# Shaping a nanobody against a Bradyrhizobium NepR domain protein

The starting design is a nanobody that the modelling cannot place reliably on its target, an anti-sigma factor NepR domain-containing protein from Bradyrhizobium. Every structure and every effect on binding described here comes from computation, not from experiment.

Target sequence: MAKAVASDAKPDTATANSMPPARDPKLAVEEEYQMARRLNTVQSLELFIARHPDDPLAARARADLRSLSR

Starting nanobody: QWQLVESGGGLVQAGGSLRLSCTASGRGFSLLGMGWYRQTAGNEREWVAYIFRYGITWYADSVKGRFTISRDNAKNTVYLQMNSLKPEDTAVYYCAADYSGASDQRDPSAMDSWGQGTPVTVSS

Folding the sequences together gives this model.
Amino acid sequence: MAKAVASDAKPDTATANSMPPARDPKLAVEEEYQMARRLNTVQSLELFIARHPDDPLAARARADLRSLSR
Amino acid sequence: QWQLVESGGGLVQAGGSLRLSCTASGRGFSLLGMGWYRQTAGNEREWVAYIFRYGITWYADSVKGRFTISRDNAKNTVYLQMNSLKPEDTAVYYCAADYSGASDQRDPSAMDSWGQGTPVTVSS
Repeated sequence: MAKAVASDAKPDTATANSMPPARDPKLAVEEEYQMARRLNTVQSLELFIARHPDDPLAARARADLRSLSR
Repeated sequence: QWQLVESGGGLVQAGGSLRLSCTASGRGFSLLGMGWYRQTAGNEREWVAYIFRYGITWYADSVKGRFTISRDNAKNTVYLQMNSLKPEDTAVYYCAADYSGASDQRDPSAMDSWGQGTPVTVSS
């Protein structure tokens, strides 16, 4: 749900004056990490690292990549 | 382990373009991550761009939109296309490779092998 909104953080805001709070960015990143782990491919983990290089989960994704390289 | 040889550097006017190449000798090029780094006198090497072994690319903010990294695994070669060059891009450019991917490649200490460097001068 919120992921689809990432491209739309268009604060439209607006509108009805009673918007739900913005999603916690850390939680959104954690959800992206769990999706990459579910896919469990080199490509999905590398994409996560490239998108969120400063998040602590990037170090975890690097360890996951090492485990995948046989 | 791998020998990396850069080429393509030179003198160019601001606004111009250059394409750097780095050819690796050795087996398993398709398993390597490859990056470009640059260094000015008296400073540490600065990360410029990186390409993961499966082709995902990563750029320093100062070069996004102007530089493109790519690889040709059949030729054991990584490229850096540099467009819209500015005087502050003047540096020696180094190609580097990492084998494991375990460390953050924005830190030059993560890289396992280095080329000799190719100088780029951008005049105003």

Residues are numbered sequentially along each chain, not by an antibody scheme. All mutations are in the nanobody, and each candidate is built on and compared with the parent, the best design so far.

## Candidate 1

What do R53N in CDR2 and A102L and S103N in CDR3 do together?

Result: Predicted binding is reduced, and the starting design remains the parent. Neither design docks reliably, so contacts cannot explain the difference.

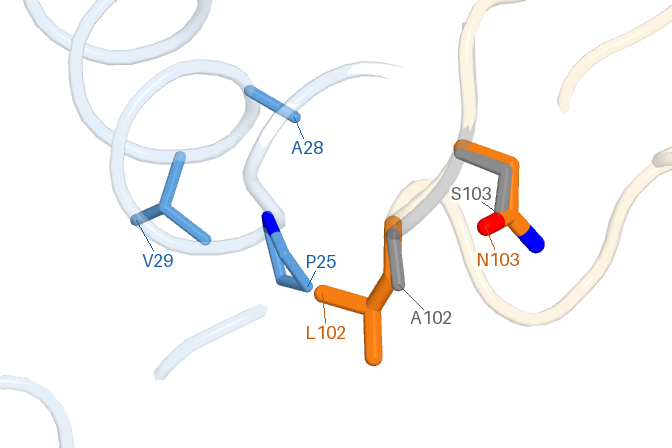
A102L and S103N, with the old binder laid onto the new pose, show old side chains in gray, new ones in orange, and target Pro25, Ala28 and Val29 in blue. Dashes in these pictures mark polar contacts in a single prediction; a bond that most other predictions lack is treated as absent in the text.

## Candidate 2

What happens with Y54S and W58A in CDR2, plus Q105P in CDR3?

Result: A large predicted gain makes this the new parent. A defined pose emerges: Ser54 rests against target Gln43 and hydrogen-bonds to target Glu46, Ala58 meets target Ala50, and Pro105 grazes target Ile49. Smaller side chains may let CDR2 approach this helix, though no single mutation can be credited.

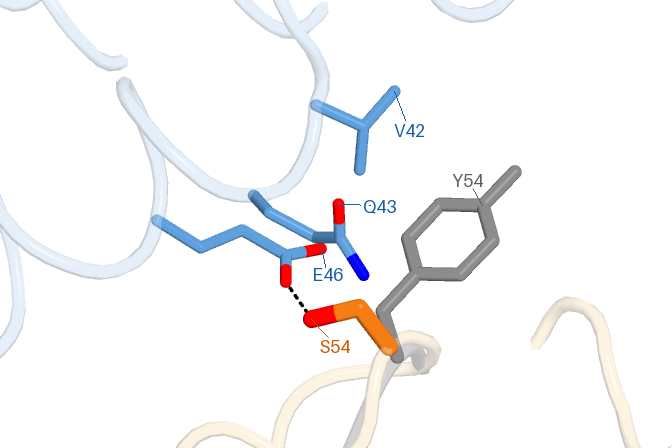
Y54S is shown beside target Val42, Gln43 and Glu46.

## Candidate 3

How does P105Q, restoring the original glutamine, compare?

Result: Predicted binding is improved, and this becomes the parent. Where proline only brushes target Ile49, glutamine also lightly reaches target Ala50, Pro53 and Arg62, perhaps through its length and flexibility. The earlier gain therefore rests on Y54S, W58A or both, and both carry forward.

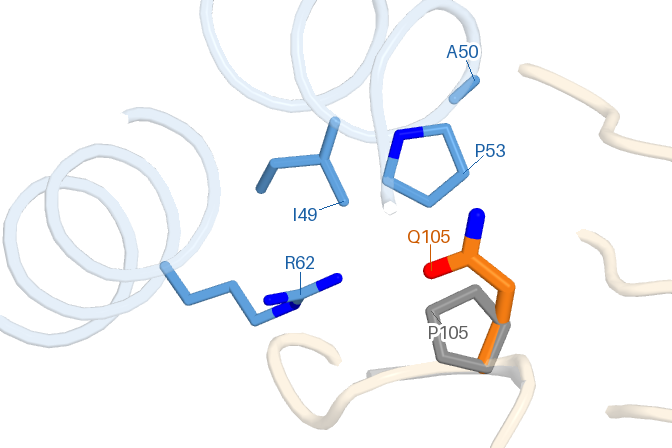
P105Q appears with target Ile49, Ala50, Pro53 and Arg62.

## Candidate 4

What does G101S do in CDR3?

Result: It is predicted to destabilize the complex and is dropped. Gly101 skims target Leu65, and serine adds a faint contact with target Glu46. These contacts do not explain the loss, although the loop may need glycine's backbone freedom.

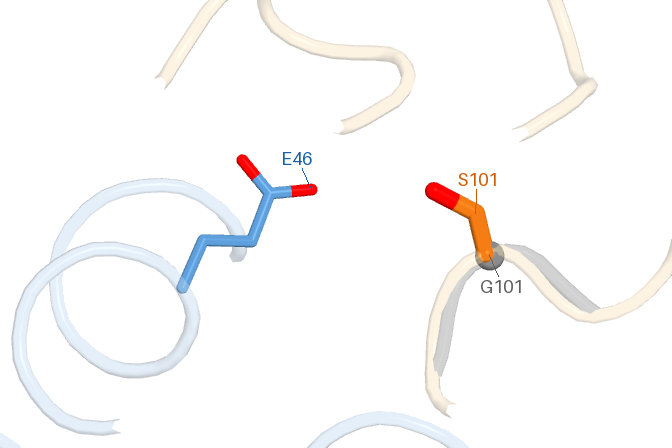
G101S is shown with target Glu46.

## Candidate 5

How does the parent respond to I56Y, A102T and D104Y?

Result: The predicted loss is large, and the parent stands. In the parent, CDR2's Ile56 lies against target Glu46 and Leu47. In CDR3, Ala102 nestles against target Leu65 and Arg66, and Asp104 forms a salt bridge with target Arg62. The candidate has no dependable pose, and the three effects cannot be separated.

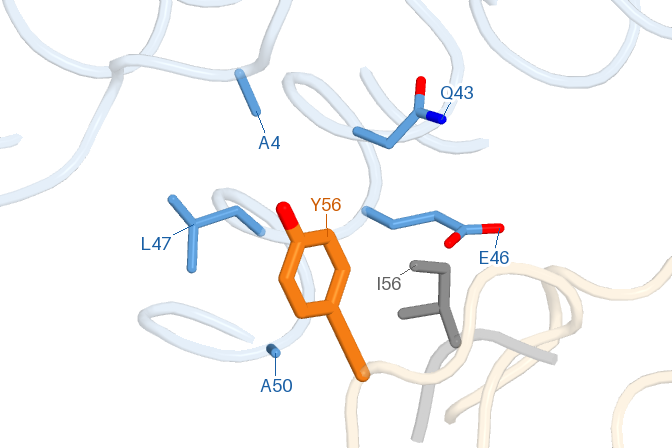
I56Y appears with target Gln43, Glu46, Leu47 and Ala50.

## Candidate 6

What follows when A102D places a negative charge near target Arg66?

Result: Predicted binding is reduced, so alanine stays. Aspartate keeps the packing against target Leu65 and Arg66, but exchanges alanine's backbone hydrogen bond to that arginine for a salt bridge. The charge pair may not repay the lost bond and the cost of stripping water from a carboxylate.

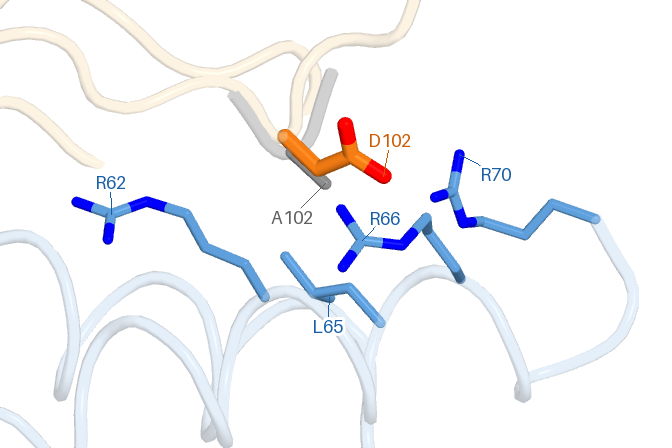
A102D is drawn with target Arg62, Leu65, Arg66 and Arg70.

## Candidate 7

What comes of combining A58I, G101M and R106H?

Result: The set is predicted to destabilize the complex greatly and is discarded. In the parent, CDR3's Arg106 lies against target loop residues Pro53 and Asp54, hydrogen-bonding to the proline's backbone. The candidate cannot be placed reliably. Histidine's shorter reach could matter, as could extra bulk where Ala58 meets target Ala50 or Gly101 skims target Leu65.

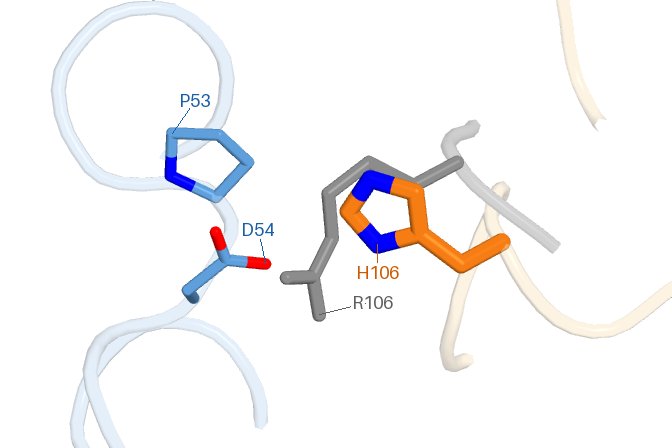
R106H is shown beside target Pro53 and Asp54.

## Candidate 8

How does A102Q, with its uncharged amide, fare?

Result: It brings a large predicted loss and is not kept. Gln102 still contacts target Leu65 and Arg66, but has neither alanine's backbone hydrogen bond nor aspartate's salt bridge. The longer side chain may displace the loop. Nanobody Arg106 no longer sits near the like charge of target Arg62, but any relief is evidently insufficient.

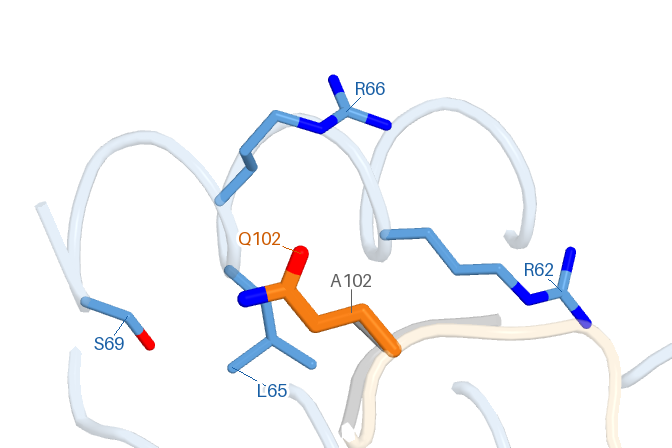
A102Q appears with target Arg62, Leu65, Arg66 and Ser69.

## Candidate 9

What is the effect of S54F, I56V and A102L?

Result: Predicted binding is sharply reduced, leaving the parent in place. No reliable pose remains. Phenylalanine lacks the hydroxyl that Ser54 offers target Glu46, valine shortens the side chain facing target Leu47, and leucine enlarges the one facing target Leu65. Any of these could contribute.

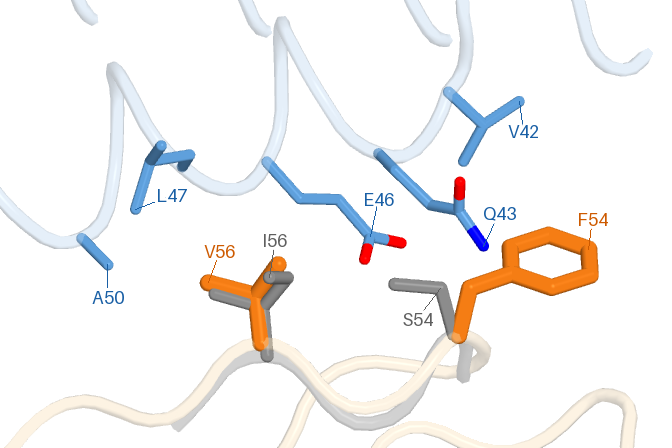
I56V and S54F are drawn with target Val42, Gln43, Glu46, Leu47 and Ala50.

## Candidate 10

What about S54Y and I56V alongside R106K?

Result: This is a large predicted loss, and the parent is retained. The parent's contacts with target Glu46, Leu47 and Pro53 give way to an uncertain placement. Each replacement preserves something (a hydroxyl, a branched hydrocarbon, a positive charge), which suggests that size and shape matter at one or more of these sites.

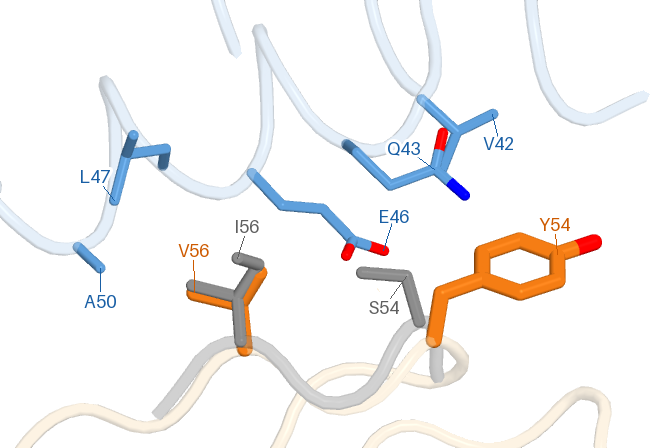
I56V and S54Y appear with target Val42, Gln43, Glu46, Leu47 and Ala50.

## Candidate 11

What does D104S do on its own?

Result: It is predicted to destabilize the complex strongly, so aspartate stays. Serine barely reaches target Arg62, and the salt bridge disappears. Nanobody Arg106 also loses its packing and hydrogen bond with target Pro53. New contacts from nanobody Ala102 and Gln105 to target Arg62 do not compensate, suggesting that the charge pair helps position CDR3.

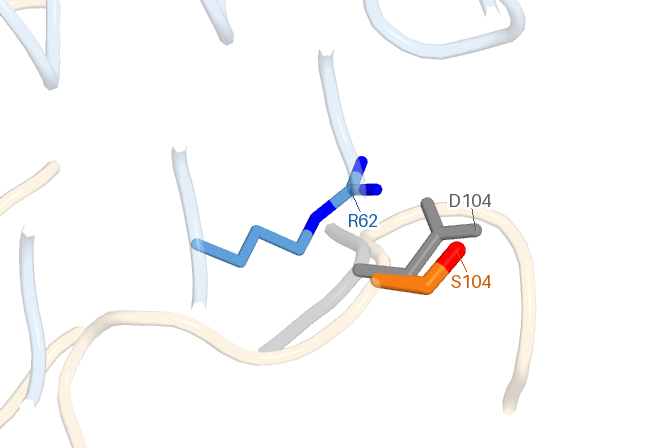
D104S is shown with target Arg62.

## Candidate 12

How does Q105V affect the complex?

Result: Predicted binding is reduced, and glutamine is kept. Its light contacts with target Ile49, Ala50, Pro53 and Arg62 vanish, and valine makes no lasting ones, although nanobody Ala102 gains contact with target Arg62. As with proline, a compact nonpolar residue seems to lack the reach.

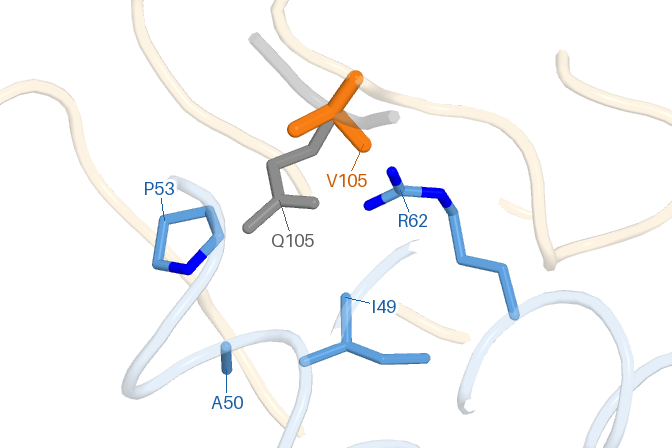
Q105V is drawn with target Ile49, Ala50, Pro53 and Arg62.

## Candidate 13

Where do S54F, A58K and S103G lead?

Result: They produce a large predicted loss and are set aside. In the parent, Ser54 bonds to target Glu46, Ala58 sits against target Ala50, and Ser103 grazes target Arg62. The candidate has no trustworthy pose. Crowding in CDR2 is plausible, but is not tested separately.

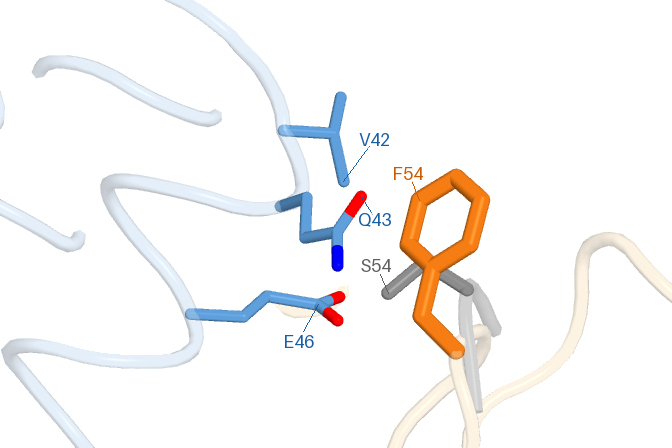
S54F appears beside target Val42, Gln43 and Glu46.

## Candidate 14

What happens when F52Y adds a hydroxyl in CDR2?

Result: Predicted binding is greatly reduced, so phenylalanine stays. Phe52 lies across target Glu46, Ile49 and Ala50, whereas tyrosine keeps only the glutamate contact. Nanobody Arg106 also loses its packing against target Asp54. This largely nonpolar patch probably accommodates a polar group poorly.

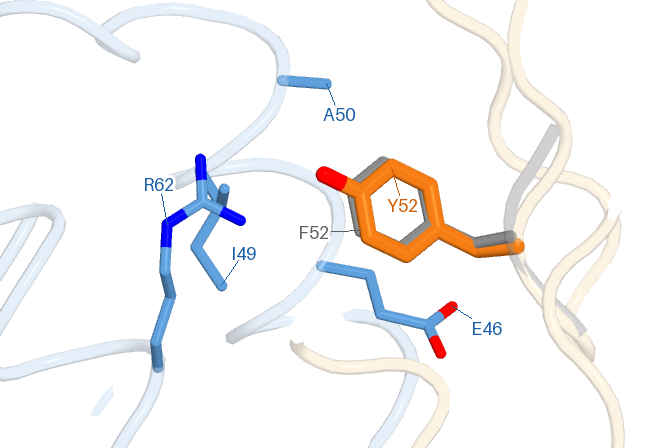
F52Y is shown with target Glu46, Ile49, Ala50 and Arg62.

## Candidate 15

How do S54Y, A102L and D104G perform together?

Result: The predicted loss is large, and none carries forward. The pose shifts. Tyr54 leaves target Gln43 to lie against target Val42, Glu46 and Leu65, hydrogen-bonding to target Ser69, while new backbone hydrogen bonds form to target Glu46 and Arg62.

However, Leu102 loses target Arg66, Gly104 cannot form the salt bridge, Ala58 leaves target Ala50, and Arg106 loses its bond to target Pro53. The new contacts apparently cannot replace the old arrangement.

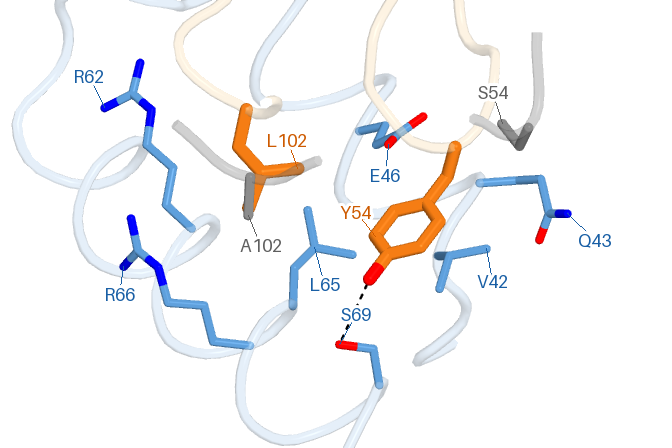
A102L and S54Y are drawn with target Val42, Gln43, Glu46, Arg62, Leu65, Arg66 and Ser69.

## Candidate 16

What does L31R in CDR1 do in combination with A102L and S103G?

Result: The combination is predicted to destabilize the complex, and the parent stands. Neither Leu31 nor Arg31 touches the target consistently. Leu102 keeps alanine's packing and adds target Arg62, to which both Leu102 and Gly103 form backbone hydrogen bonds. The missing bond from position 102 to target Arg66 may contribute to the loss.

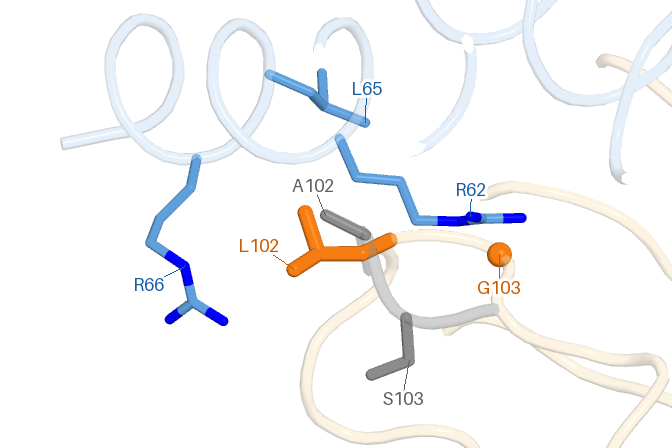
A102L and S103G appear with target Arg62, Leu65 and Arg66.

## Candidate 17

What follows when F52R puts a positive charge near target Glu46?

Result: Predicted binding is severely reduced, and Phe52 is retained. The ring's contacts with target Glu46, Ile49 and Ala50 give way to an unresolved pose. As with tyrosine, the likely reason is a polar group on a patch that favors nonpolar packing.

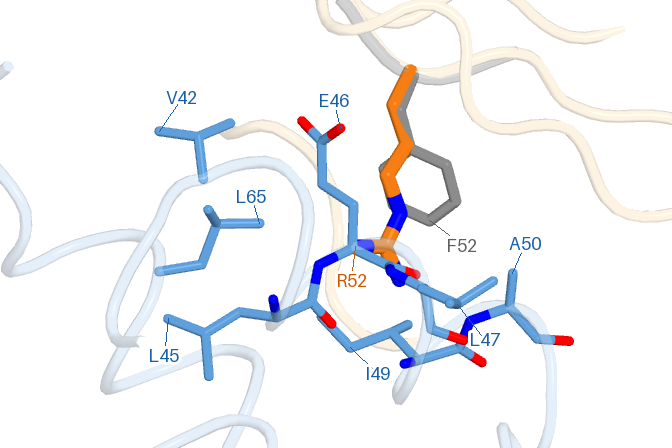
F52R, with the variant laid onto the earlier design's pose, is shown with target residues including Glu46, Ile49 and Ala50.

## What this target wants from a binder

The best design is candidate 3, a large predicted gain over the start, from which it differs only by Y54S and W58A. Its modelled interface is moderately confident.

Final nanobody: QWQLVESGGGLVQAGGSLRLSCTASGRGFSLLGMGWYRQTAGNEREWVAYIFRSGITAYADSVKGRFTISRDNAKNTVYLQMNSLKPEDTAVYYCAADYSGASDQRDPSAMDSWGQGTPVTVSS

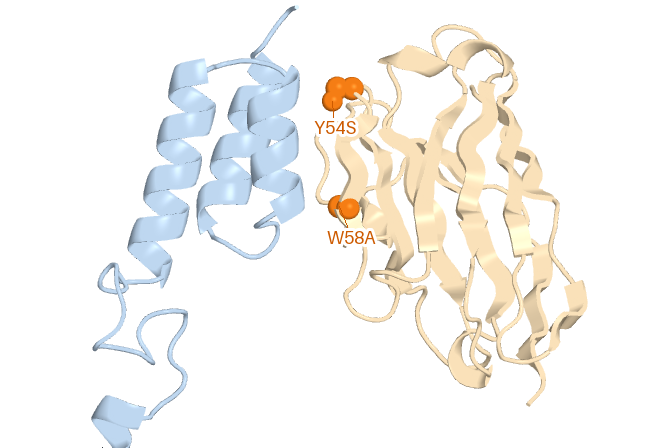
The whole final complex shows the target in pale blue, the nanobody in pale orange, and side chains that differ from the start as orange spheres.

In CDR2, the predictions favor nonpolar packing on the target helix: Phe52 across target Glu46, Ile49 and Ala50, and Ile56 against target Glu46 and Leu47. They also favor small neighbors, with Ser54 bonding to target Glu46 and Ala58 facing target Ala50. The evidence for positions 54, 56 and 58 comes only from combined mutations.

In CDR3, they favor a small Ala102 with its backbone bonded to target Arg66, an acidic Asp104 paired with target Arg62, and a long Arg106 reaching target Pro53 and Asp54, though that arginine is never varied alone. Gly101 and Gln105 are preferred despite their light contacts.

The predictions argue against polar groups at position 52, larger residues at 101 and 102, removing the charge at 104 and, less certainly, bulk at 54 and 58. They favor preserving this close fit over trading it for new hydrogen bonds or salt bridges.